Mutating a nanobody against a Chloroflexota HPt domain-containing protein

The target was an HPt domain-containing protein from a Chloroflexota bacterium: MYVFNISIRVLDNYILRVGILQSMDDFDVEEWAEMQTKYVTHIISEIPKIKAALNSKDYEGLRIFGHNIKGSGGMYGFDDVTDVGFKMESLAKAEDFNSLEAVVGELETIINAKNCK

The starting nanobody, numbered sequentially along its chain, was: QVQLQESGGGLVQAGGSLRLSCTVSGRTSRPYILGWFRQAAGKGREFVAAMVIVNGTTYHTDSVKGRFTISKDSAKNTMYLQMNSLKPEDTAVYYCAHKRLTFGSGDFDDVDNWGQGTQVTVSS

Here is the predicted structure of the unmutated complex.
């Protein structure tokens, strides 16, 4: 019954919705949340490879990964991932193992916190 | 399908300012990126700036950082490129670009739709 009840408030909302055909901000909220979750899950799946690259001192592999998350973190609303990517890329270029070890730990901590949500 | 219409190009003296507009129409429920590319005569099309529309995150190429600002007015379905301190090397055709957000990529190399372009000419 209330779904089809036409009142002034319901009619006003209907008119406003019809008058606003399309907005650049109209996104499927569930699809966006799913994309963010998939991004987080993807980064988690990469952690073992990044740890292996760290242990084998594969600095070029770490640089490439850092570059990629620097570029992608903000796209999914994760500025902290972007910041870690910047640090990782820079430290990999400098071949600074101890600082890279700390940054890999930082990445794991922040990404696991997003996965628990 | 997303449709893009640029405007605001023209002739401007070095040191001057210009604001480009890109009006977006059509329907999409997927998150997307709107951006600006430019192409100088005899050169390839190069990335200038972009905005992830769902969250407002912006990117700029190094040569325009501090001079160009990307913004949006959602009420007008319009993205802007404010260009300040213009230099002759900024002379190019500027294109609005639409790209669906792709999983795992941080690069802006797979544009889904282009606008028609608008000429910006910066005289010395």
């Amino acid at each position: 019954m209330y779904v089809f009840n036409i009142s002034i408030r319901v009619l006003d909302n209907y008119i406003l919705r019809v008058g606003i055909l399309q907005s650049m901000d109209d996104f499927d909220v569930e699809e966006w949340a799913e994309m963010q979750t998939k991004y987080v899950t993807h980064i988690i799946s990469e952690i073992p490879k990044i740890k292996a690259a760290l242990n084998s001192k594969d600095y070029e592999g770490l640089r490439i990964f850092g570059h990629n998350i620097k570029g992608s973190g903000g796209m999914y609303g994760f500025d902290d991932v972007t910041d870690v990517g910047f640090k990782m890329e820079s430290l990999a270029k400098a071949e600074d193992f101890n600082s890279l070890e700390a940054v890999v730990g930082e990445l794991e901590t922040i990404i696991n916190a997003k996965n628990c949500k | 399908q997303v449709q893009l219409q640029e405007s605001g190009g023209g002739l401007v003296q070095a040191g001057g300012s210009l604001r480009l507009s890109c009006t977006v129409s059509g329907r999409t429920s997927r998150p997307y990126i709107l951006g600006w590319f430019r192409q100088a005569a005899g050169k390839g099309r190069e990335f200038v700036a972009a905005m992830v529309i769902v969250n407002g995150t912006t990117y700029h190429t190094d040569s325009v950082k501090g001079r160009f600002t990307i913004s949006k007015d959602s009420a007008k379905n319009t993205m802007y490129l404010q260009m300040n301190s213009l230099k002759p090397e900024d002379t190019a055709v500027y294109y609005c670009a639409h790209k669906r957000l792709t999983f795992g990529s941080g690069d802006f190399d797979d544009v889904d739709n282009w606008g028609q372009g608008t000429q910006v000419t910066v005289s010395s």

All structures and binding effects here were predicted from computer-built interfaces, and none was measured.

Round 1 introduced F103L/G106E in the binder's CDR3. F103 lay against target K38, Y39 and H42, its backbone hydrogen-bonded to Y76, while G106 grazed target G71, S72 and M75. With F103L/G106E, the binder was expected to bind more tightly, and this became the baseline. L103 gave up H42 but kept the other contacts, and E106 settled against S72 and M75. The longer side chain at 106 may have filled unused space, though neither mutation was tested alone.

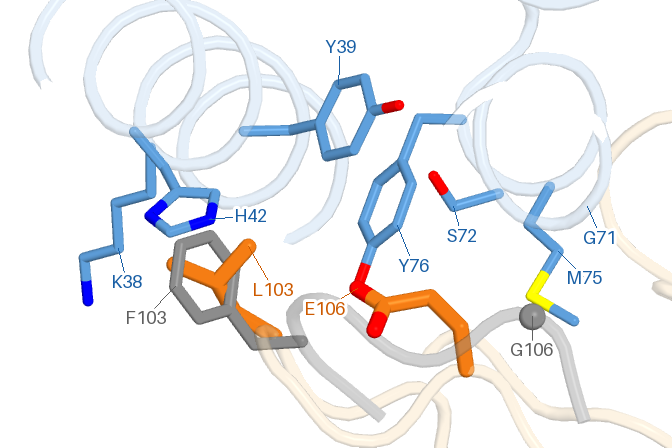
F103L/G106E near target K38, Y39, H42, S72 and M75, with old side chains gray, new ones orange and target residues blue. These views use one predicted model apiece and draw its polar contacts as dashes; the discussion ignores those that don't recur across predictions.

Round 2 tried V52R in CDR2, where the valine rested on target M75. The variant was predicted to lose much of its affinity and was dropped. It could not be placed reliably on the target, probably because a long, charged side chain suited this close hydrophobic contact poorly.

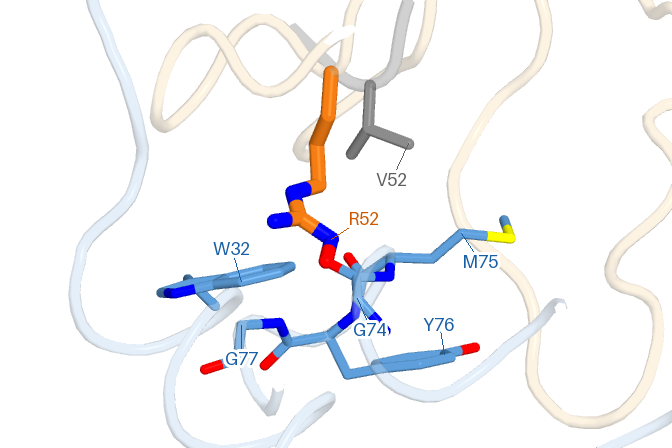
V52R with target W32, G74, M75, Y76 and G77.

Round 3 made Y59K in CDR2. The tyrosine leaned on target M75 and hydrogen-bonded to the backbone of G71 and M75. On this prediction, Y59K would make binding weaker, so the baseline stood. The lysine found no lasting partner, although binder N77 gained a hydrogen bond to the backbone of target Q22. A flexible, charged chain was presumably a poor substitute for a ring against methionine.

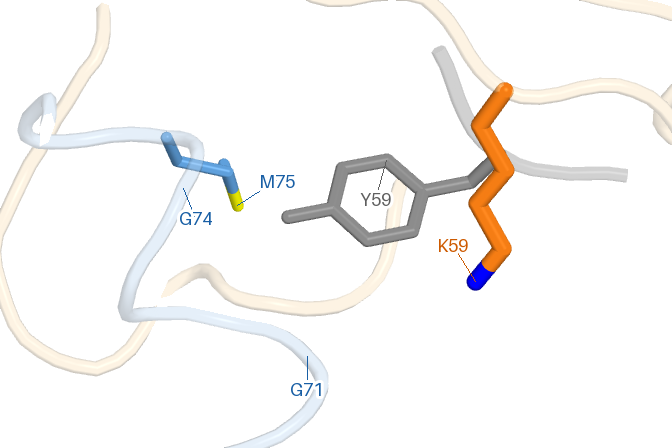
Y59K with target G71, G74 and M75.

Round 4 returned to the valine touching target M75, with V52I. Computed affinity turned out far lower, and the valine stayed. No convincing bound arrangement emerged. Isoleucine is only one carbon larger and also hydrophobic, so this suggested that space at binder position 52 was tight, quite apart from charge.

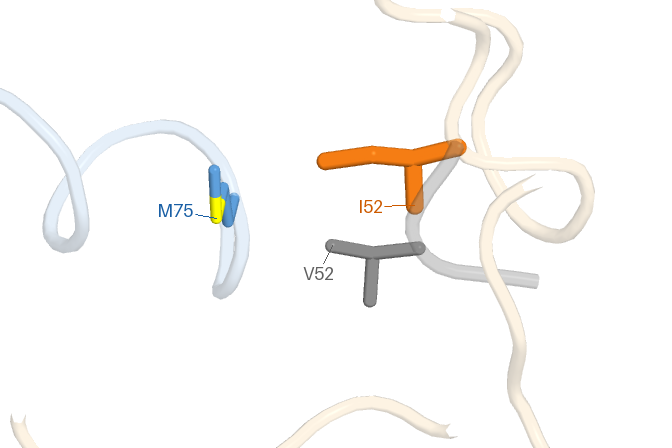
V52I beside target M75.

Round 5 put P31R into CDR1, where the proline nestled against target E31, W32 and M35. With P31R, the binder was expected to bind much less tightly, and the mutation was discarded. The modelled complex was too uncertain to read contacts from. Arginine might have paired with E31, but proline's compact ring and its restraint on the loop probably mattered more.

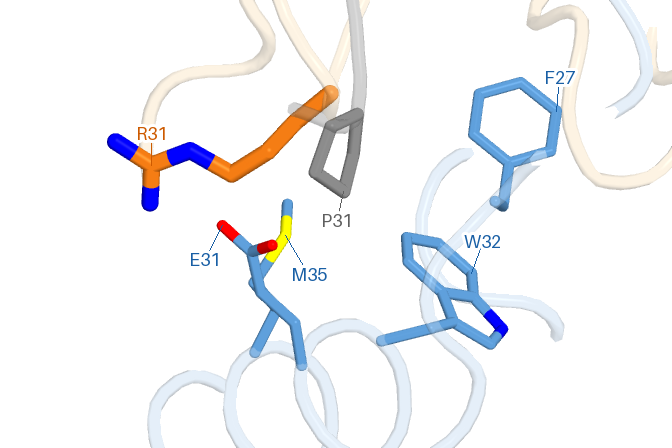
P31R among target F27, E31, W32 and M35.

Round 6 tested T57F in CDR2. The threonine touched target G74 and hydrogen-bonded to its backbone. The variant was predicted to gain affinity and became the baseline. F57 lost that bond but covered both G74 and M75. Meanwhile, binder Y59 lost its bond to target G71, and binder L101 its contact with M75. Glycine leaves the backbone exposed, and laying a flat ring over it and the neighboring methionine apparently outweighed those losses.

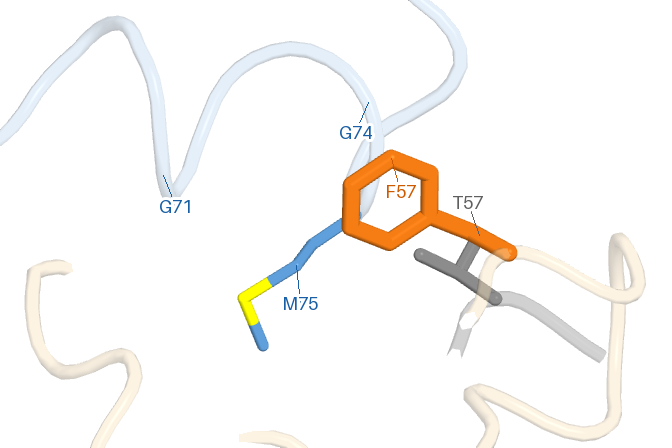
T57F with target G71, G74 and M75.

Round 7 made N55W in CDR2, replacing an asparagine that hydrogen-bonded to the backbone of target G74 and M75. On this prediction, binding would be far weaker, so the baseline was unchanged. The variant had no dependable placement. Tryptophan likely could not reproduce the small amide's bonding geometry, and may also have crowded the site.

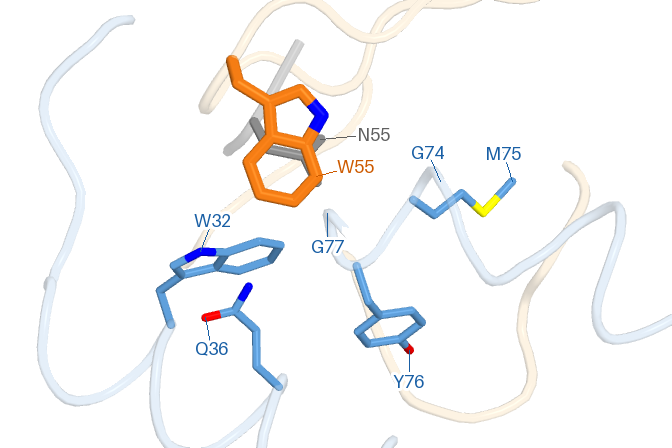
N55W with target W32, Q36 and G74 through G77.

Round 8 tried R27V in CDR1, where the arginine only brushed target Q22. Predicted affinity turned out higher, and R27V joined the baseline. The valine itself just skimmed target Q22, S23 and M24, but binder V24 now met target M24, and binder S29 met target F27 and D28. A hydrogen bond from the binder's T28 backbone to target Q22 disappeared, as did the salt bridge from binder R30 to target E31. The benefit looked indirect, perhaps from a reseating of the loop.

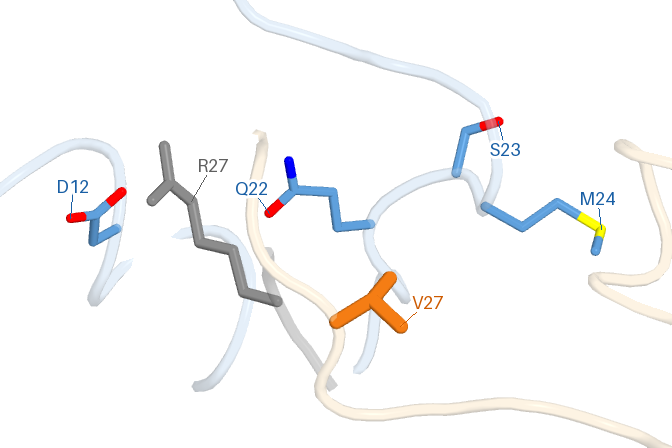
R27V with target D12, Q22, S23 and M24.

Round 9 introduced N55L, again replacing the amide bonded to the target backbone at G74 and M75. With N55L, the binder was expected to bind far less tightly, and N55 was retained. No trustworthy complex was obtained. Leucine is close to asparagine in size, but its side chain cannot hydrogen-bond, which pointed to lost polar bonds more than to bulk.

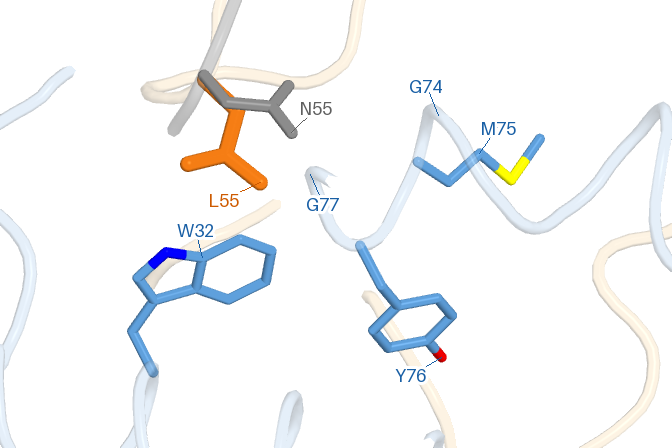
N55L laid onto the earlier design's pose, with target W32 and G74 through G77.

Round 10 combined S29G/N55Y. S29 in CDR1 contacted target F27 and D28 and shared a backbone-to-backbone hydrogen bond with D28, while N55 held the target backbone at G74 and M75. The variant was predicted to lose a great deal of affinity and was set aside. Its position on the target was unresolved. Given the earlier substitutions, losing N55 could have been enough, so the effect of S29G remained unknown.

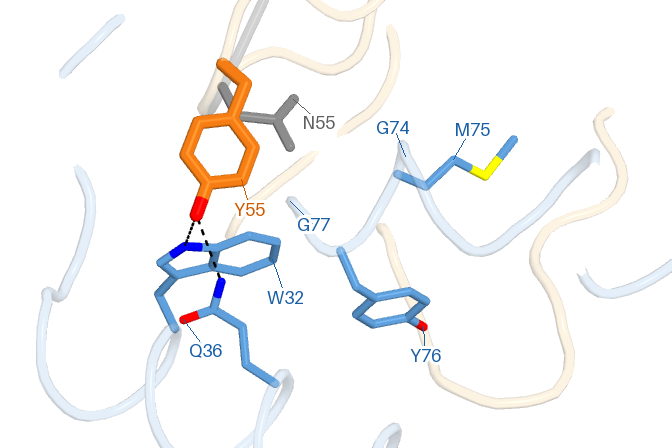
N55Y with target W32, Q36, G74, M75, Y76 and G77.

Round 11 made Y32W in CDR1. The tyrosine sat against target F27 and hydrogen-bonded to the backbone of target M24. On this prediction, Y32W would make binding much weaker, and it was not kept. The tryptophan formed no persistent contact with the target, probably because the larger ring fitted poorly and lacked the hydroxyl.

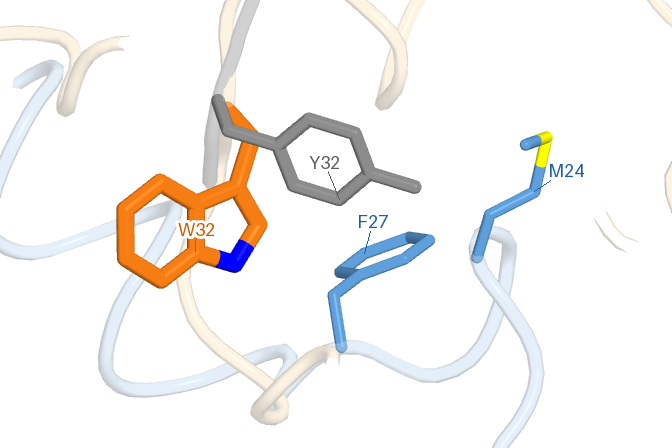
Y32W beside target M24 and F27.

Round 12 tried Y32H at the same tyrosine, the partner of target M24 and F27. Modelled affinity turned out lower, leaving the baseline in place. Histidine also failed to hold the target. Binder V27 gained contact with target M24, but binder S29 and P31 lost their packing against target D28 and E31, respectively. With both a larger and a smaller ring disfavored, the site seemed to need tyrosine's particular reach.

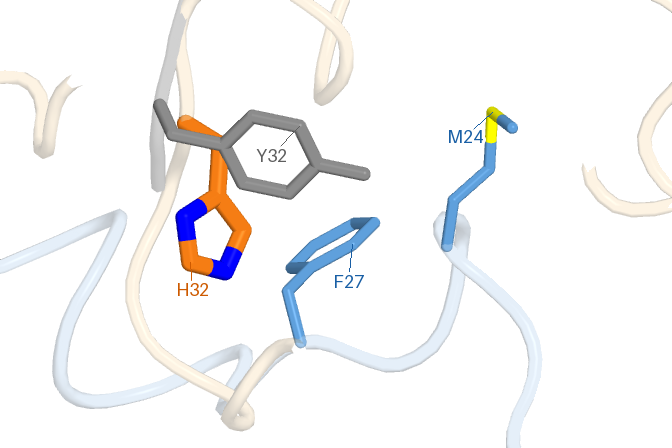
Y32H beside target M24 and F27.

Round 13 paired V52I/L101P. V52 touched target M75, and L101 in CDR3 lay against target W32, M35 and Y76. With this pair, the binder was expected to bind much less tightly, and neither mutation was carried forward. No reliable binding mode appeared. V52I had already been very costly alone, so the proline's share could not be judged.

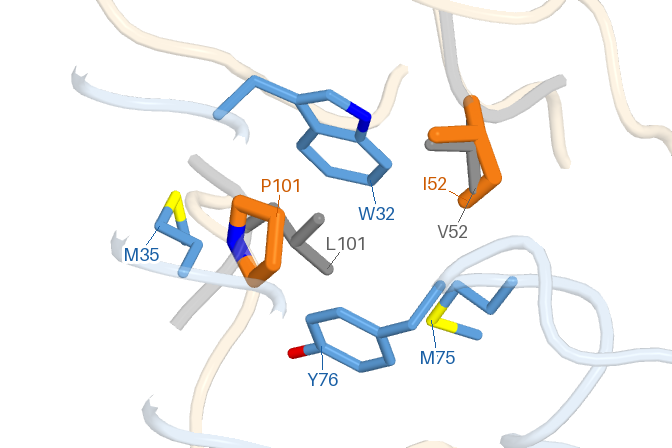
V52I/L101P with target W32, M35, M75 and Y76.

Round 14 tested V27N, at the valine lightly touching target Q22, S23 and M24. The variant was predicted to lose affinity, so V27 stayed. Asparagine grazed only Q22, and the packing of binder V24 on target M24 and of binder S29 on target F27 and D28 vanished. These were the very contacts that had arrived with valine, supporting the idea that it positioned its neighbors better than either polar residue did.

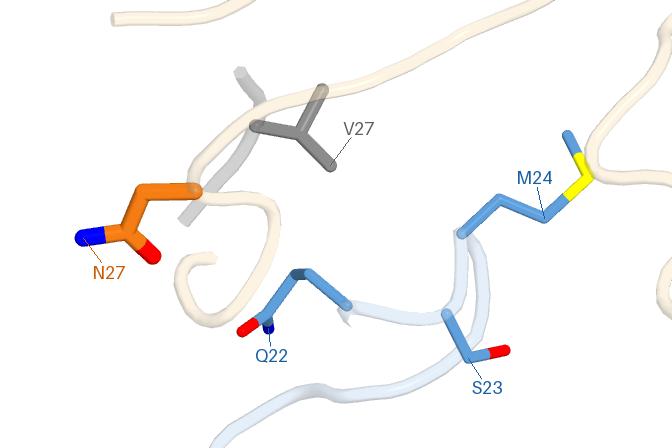
V27N with target Q22, S23 and M24.

Round 15 made F57M/L101I. F57 covered target G74 and M75, and L101 contacted target W32, M35 and Y76. On this prediction, the pair would make binding far weaker, and the baseline held. M57 lost M75, I101 lost W32, and binder P31 slipped from target E31, although binder I33 now touched M75 and binder Y59 regained its bond to target G71. Losing the flat ring, shifting the branch point at 101, or both could have loosened the fit.

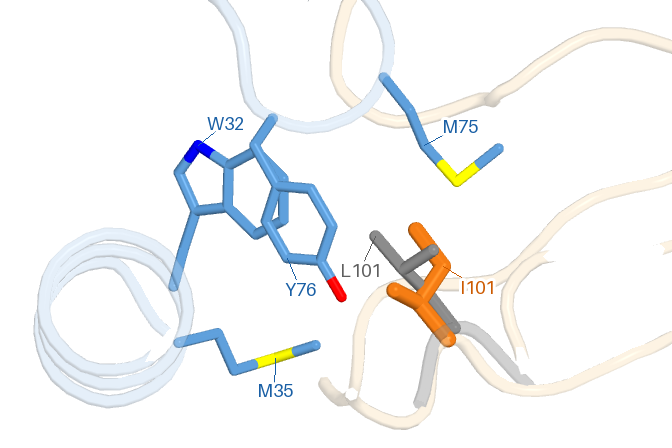
L101I with target W32, M35, M75 and Y76.

The best design was the baseline from round 8, carrying R27V/T57F/F103L/G106E. It was predicted to bind far more tightly than the starting nanobody, through a confidently modelled interface.

Its sequence was: QVQLQESGGGLVQAGGSLRLSCTVSGVTSRPYILGWFRQAAGKGREFVAAMVIVNGFTYHTDSVKGRFTISKDSAKNTMYLQMNSLKPEDTAVYYCAHKRLTLGSEDFDDVDNWGQGTQVTVSS

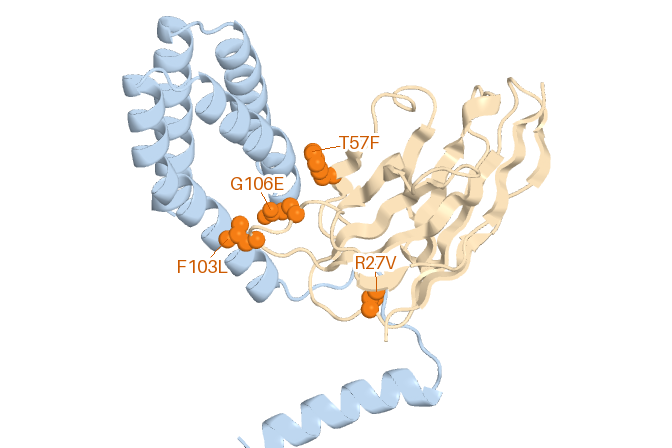
The whole final complex, with the target pale blue, the binder pale orange and side chains that differ from the start as orange spheres.

Overall, the predictions favored a binder that closely surrounded target G74, M75 and Y76. On the binder, that meant a small valine at 52, an asparagine at 55 to bond with the target backbone, and aromatic rings at 57 and 59. Binder L103 and E106 were favored as a pair, both hydrogen-bonding to target Y76 in the final model, L103 through its backbone. Binder L101 bridged from Y76 to target W32 and M35, though it was never varied alone.

Along the target stretch from Q22 to M35, the predictions favored a binder with proline at 31, tyrosine at 32 and valine at 27, the last apparently helping to seat CDR1. The binder's framework residues K72, S74 and N77 added polar contacts there but went untested. The changes to avoid were enlarging V52, replacing N55 with a hydrophobic or aromatic residue, exchanging Y32 for another ring, placing a polar side chain at 27, and putting a long, positively charged one at 31, 52 or 59.